Minibinder variants against a Cellulomonas polyketide cyclase/dehydrase/lipid transport protein

Target sequence: MTKPAQTRASLSVGTALPVSRVADLAAKAASSVDDPAGRIRVEARSLNAVSLSVRDHIEGNELLRFDVLIDRALGRTNSRTMITTFTVKGGVSALMPPAKRKVVAFSAYETYMDWFVSGIVGEDPAALVTLVSGE

Starting binder sequence: SSKYSDESRAVLLGIIETEYPEIAAHPYYAEFKDYLWERVAAKAERENPGGPPNIVRVNPSDEDVERFLEEFLREKGLLQ

Structure prediction before any mutation:
């Protein structure tokens, strides 16, 4: 593997909620994240995607970028998170094999996924959730 | 039937097919994917026992995938 295993981390959701509501909850989850590395900003929304970034607290520089991809099929709404732009941490982490290296601000992404799941399950307790670990 | 849904299985297998295309192309992949899913799901249950039945946490680490592949091939008599 030529990139950090952390970039494999993802959240997949299958739910009865409509696409627009899933997108709203994906955007709402961003404001719930309180992380030392930065804050999460919704960068863009379309019919089938919410694009998000983690921005540092000081200058607002982009530390990490991820999407929530949303589609609808057979009466179910499906979503999947995916890291799209990342930075590898320097220092001791950069000395590790590529797969073991750490992604800057990864904890904010993990916290985001937890809040997004909470929002979905709070409105659809029967939602199917698969969390893929990046370790 | 297991609490680990076909949807969760499809998510895991999509990752395997993306990350290990040579495994996905092999004639034995049809059997290996069931073998792999059973072991990954069993590990997920050990790591999160008694969790909500609709929330699954899976970890398809490279180490586990490689180990399960070796075990599978030995069981089929394809690896010495």

All structures and rankings here come from computational prediction, with nothing measured at the bench.

Round 1 tries V11Q in the binder's first helix, and predicted affinity is much lower. V11 rests against target S12 and T130, whereas the glutamine variant cannot be placed reliably on the target. Losing a small nonpolar contact may be more than this starting interface can absorb.

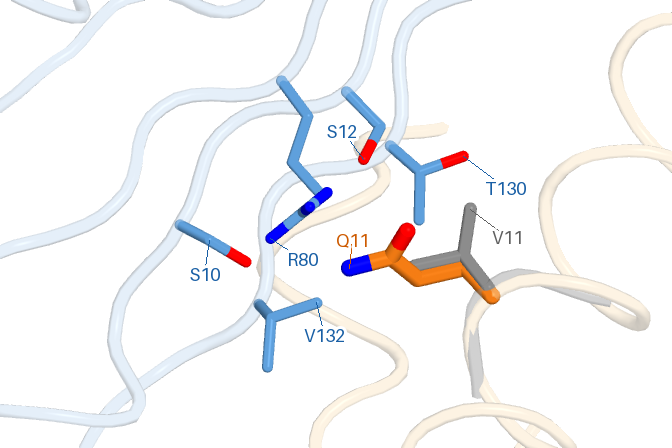
V11Q is overlaid on the earlier pose near target S10, S12, R80, T130 and V132, with the old side chain gray, the new one orange and target residues blue. Dashes in these pictures mark polar contacts in a single prediction; a bond that most other predictions lack is treated as absent in the text.

Round 2 makes V56L in the binder's strand and ranks lower than the start. The V56 backbone hydrogen-bonds to those of target V129 and L131, pairing the strands. The variant has no dependable pose, but leucine's weaker preference for strands is a plausible cause.

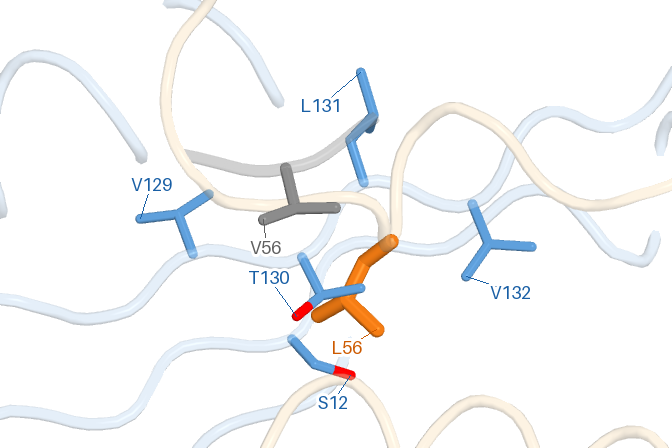
V56L is overlaid on the earlier pose beside target V129, T130 and L131.

Round 3 puts P60L at the end of the binder's strand, and predicted affinity is much higher. Proline touches target V132 and hydrogen-bonds through its backbone to target R8. Leucine instead forms a backbone hydrogen bond with target S133, probably helped by having the amide hydrogen that proline lacks. Binder E19 also gains a salt bridge to target K3, plus packing and a backbone hydrogen bond with R8, while binder S8, V11 and I15 give up some contact. P60L is carried forward in the running best.

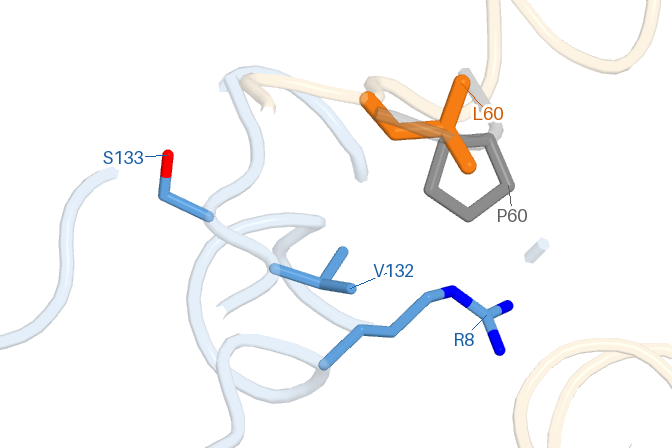
P60L is shown with target R8, V132 and S133.

Round 4, N54I in the loop before the binder's strand, ranks far lower. Asparagine hydrogen-bonds to the backbone of target P125 and A127, and its main chain pairs with target V129. Isoleucine's side chain cannot form hydrogen bonds, which may be why no trustworthy pose emerges.

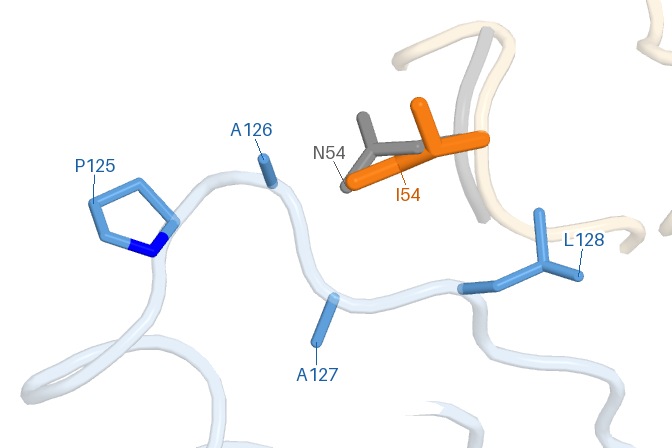
N54I is overlaid on the earlier pose next to target P125, A126, A127 and L128.

In round 5, the strand edit I55K gives much lower predicted affinity. Lysine keeps isoleucine's contact with target V129, reaches V121 and hydrogen-bonds to the target backbone at P125 and A127. However, binder E19 loses contacts with target K3 and R8. That loss, or the cost of a charge beside nonpolar valines, may outweigh the new bonds.

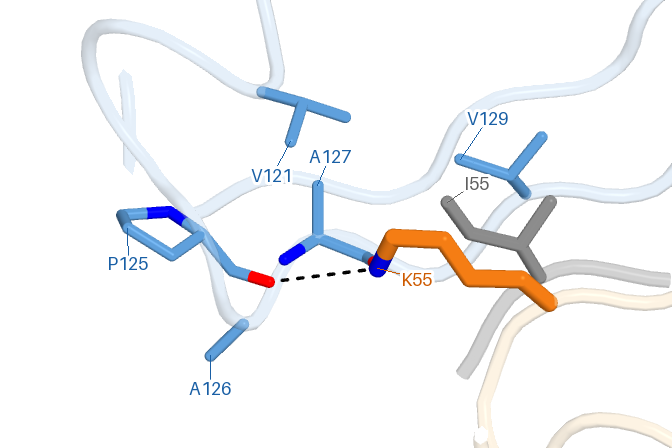
I55K is shown with target V121, P125, A127 and V129.

Round 6 tests L12F in the first helix, and the ranking is essentially unchanged. Leucine only grazes target T130 and V132, while phenylalanine settles against V132. Binder E19 loses its salt bridges, so gains and losses may cancel. The running best keeps L12.

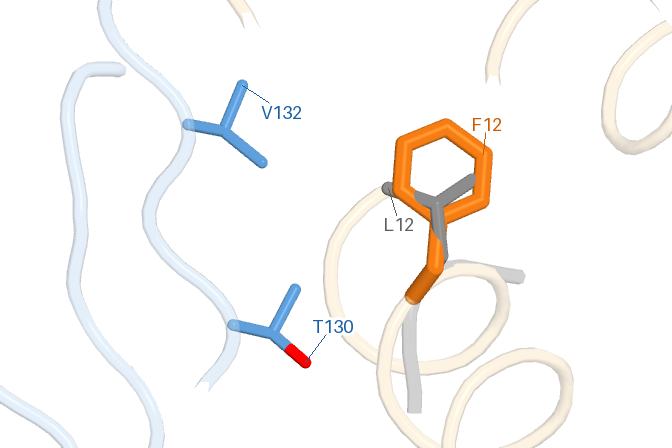
L12F is shown beside target T130 and V132.

Round 7 introduces E19P at the end of that helix and ranks far lower. Glutamate pairs with the positive charges of target K3 and R8, and also holds R8 through packing and a backbone hydrogen bond. Proline makes no lasting contact, and binder Y20 leaves R8 too. Besides removing the charge, proline may distort the helix.

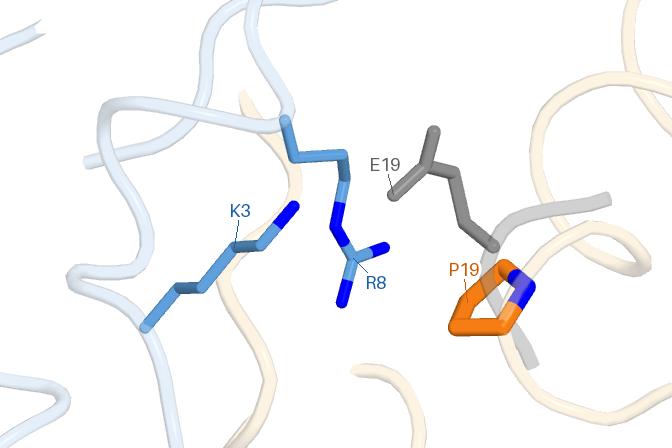
E19P is shown with target K3 and R8.

Round 8 applies V56L with L60 now present, and predicted affinity is much lower. Leucine retains valine's backbone pairing with target V129 and L131 and its packing against T130. Elsewhere, contacts form with target T130 and V132, but binder E19 and Y20 lose contacts around target K3 and R8. The longer side chain may shift how the binder sits.

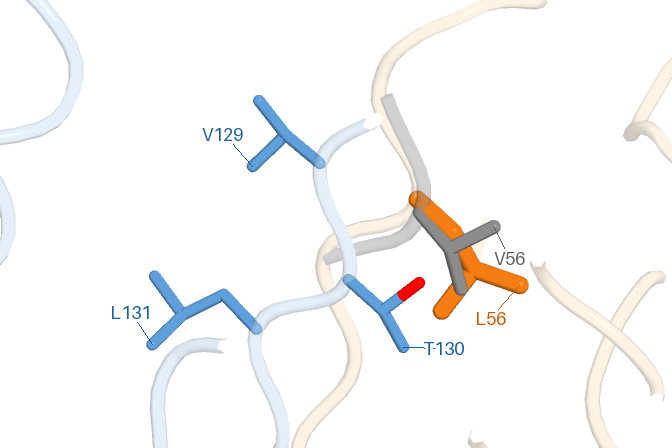
V56L is shown against target V129, T130 and L131.

Round 9, E66M in the binder's fourth helix, leaves predicted affinity about level. Glutamate touches target M1, and methionine finds no steady partner, so that contact appears dispensable. The edit is not kept.

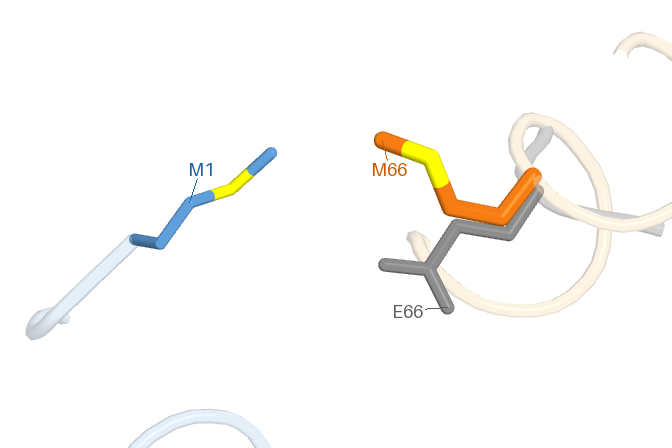
E66M is shown with target M1.

Round 10 makes D62H in the same helix and ranks about even with the running best. Histidine stays against target M1 but lacks aspartate's salt bridge to target R8, and the bridge from binder E19 to target K3 also goes. Neither seems essential here, though D62 stays in the running best.

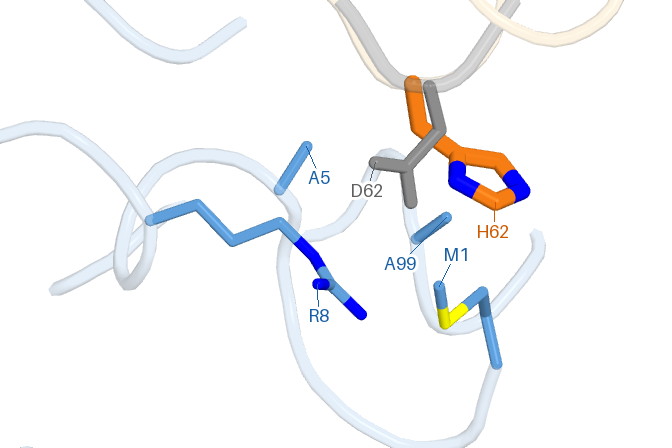
D62H is shown among target M1, A5, R8 and A99.

With L60T in round 11, predicted affinity is far lower. Leucine's backbone bond to target S133 disappears, and threonine merely brushes target R8. Binder E19 loses its salt bridges and backbone bond, while binder S8 and V11 regain their starting contacts. Threonine also has an amide hydrogen, so removing proline cannot be the whole explanation for round 3. Leucine's larger nonpolar side chain probably matters too.

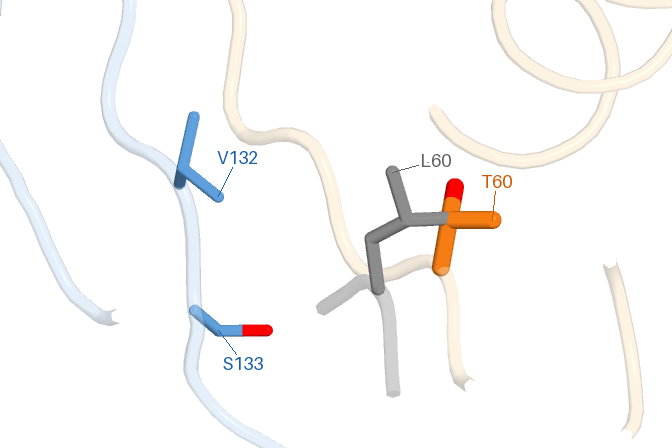
L60T is shown beside target V132 and S133.

Round 12 places R57I in the binder's strand and ranks lower. Arginine's salt bridge to target D114 gives way to isoleucine packing against target L131, and binder E19 again loses contacts with target K3 and R8. The nonpolar contact seems a poor trade for the charge pair.

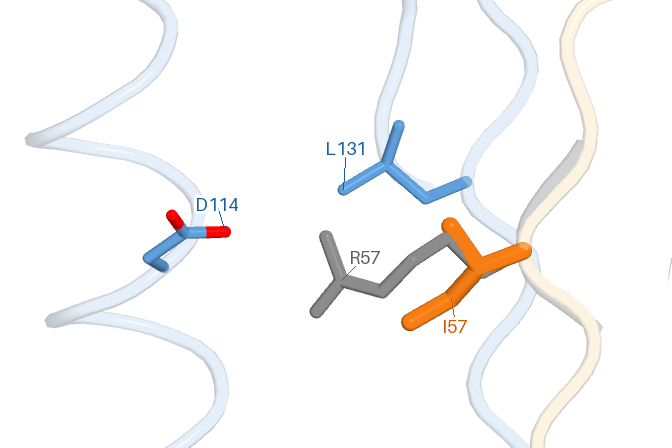
R57I is shown with target D114 and L131.

Round 13 tries V11Q on the design carrying L60, and predicted affinity is higher. Valine touches only target T130. Glutamine lies across target S12, L128 and T130, hydrogen-bonding to the backbone of L128 and T130 and to the T130 side chain. Binder G14 and I15 now reach target R80 and binder L12 meets T130, although E19 loses its salt bridge to target R8. The contrast with round 1 suggests that glutamine needs the pose L60 supports before its amide can find partners. The running best now carries P60L and V11Q.

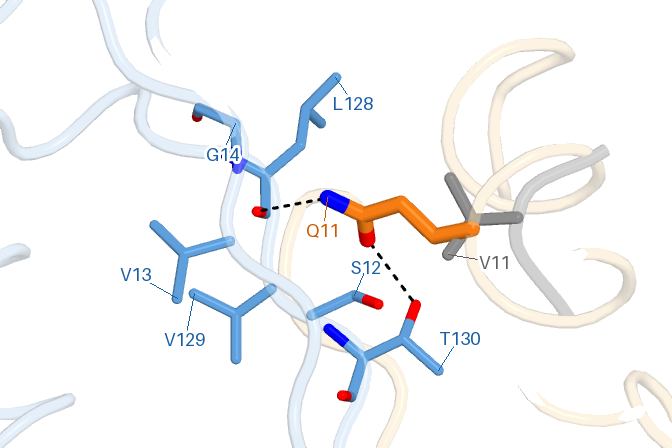
V11Q is shown with target S12, L128 and T130.

Round 14 adds V56L to this design, and it ranks far lower. Both residues make the same contacts with target V129, T130 and L131, so these do not explain the drop. Binder G14 and I15 lose target R80, and binder L60 comes off target V132, again suggesting a shifted fit. Valine outranks leucine in all three backgrounds.

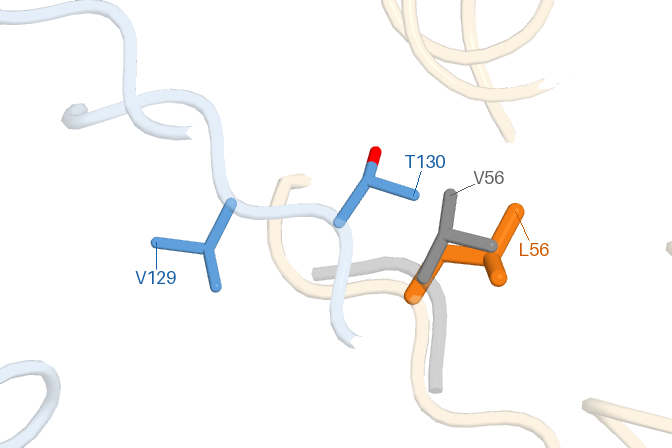
V56L is shown beside target V129 and T130.

Round 15 tests I15Y in the first helix, with little change in predicted affinity. Isoleucine contacts target S10, R80 and V132. Tyrosine keeps S10 and V132 but exchanges R80 for target R8, hydrogen-bonding to its backbone. Binder E19 regains its R8 salt bridge while binder G14 loses its bond to R80. The trade looks even, and I15 stays.

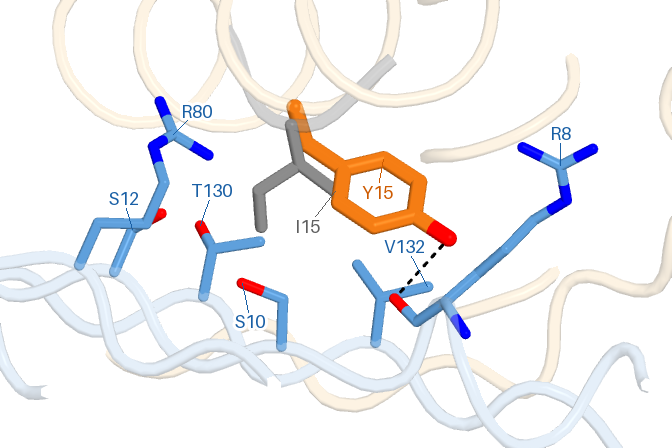
I15Y is shown among target R8, S10, R80 and V132.

Round 16, E63D in the fourth helix, ranks about the same. The shorter aspartate preserves glutamate's salt bridge to target K100, so side-chain length seems to matter little here. The edit is not carried forward.

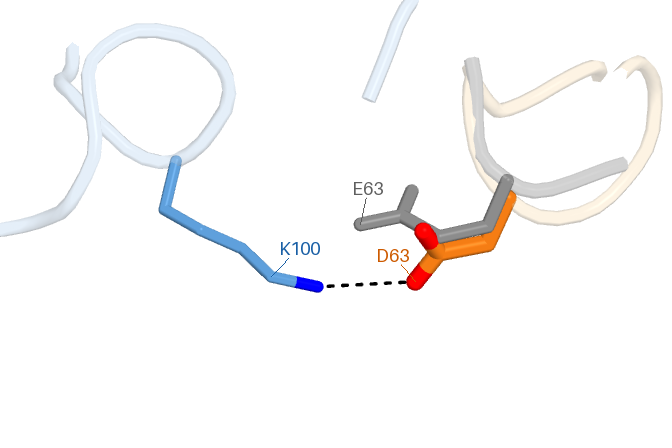
E63D is shown with target K100.

The best design overall carries V11Q and P60L, ranks far higher than the start and has a confidently predicted interface.

Its sequence: SSKYSDESRAQLLGIIETEYPEIAAHPYYAEFKDYLWERVAAKAERENPGGPPNIVRVNLSDEDVERFLEEFLREKGLLQ

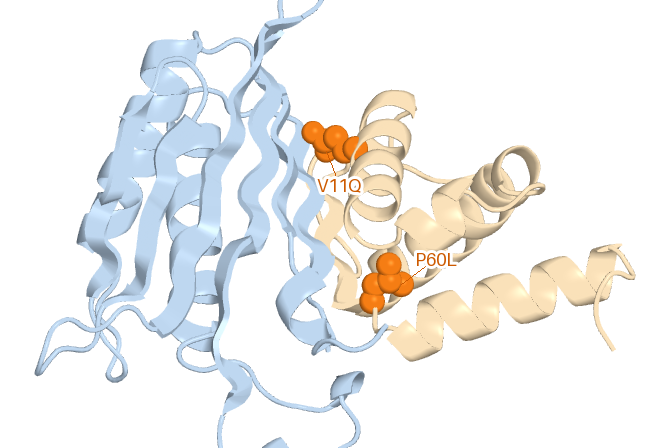
The whole final complex is shown with the target pale blue, the binder pale orange and the side chains of binder Q11 and L60 as orange spheres.

Against this target, the predictions favor a binder strand that pairs backbone to backbone with target V129, L131 and S133. Along that binder segment, they favor asparagine at 54 to hydrogen-bond with the target loop, nonpolar isoleucine at 55, compact valine at 56 and arginine at 57 opposite target D114. Binder V58 shares in the pairing but is untested. Leucine at 60 extends the pairing and ranks far above proline or threonine.

The binder's first helix supplies the other main contact surface. Glutamine at 11 is favored for its hydrogen bonds to target L128 and T130, but only with L60 present. Glutamate at 19 suits target K3 and R8, although its salt bridges can be lost without a drop in rank. There is more freedom at binder positions 12 and 15, which accept aromatic side chains, and at 62, 63 and 66, where the edits tried make little difference. The predictions argue against isoleucine at 54 or 57, lysine at 55, leucine at 56 and proline at 19, even where the new side chain adds local contacts.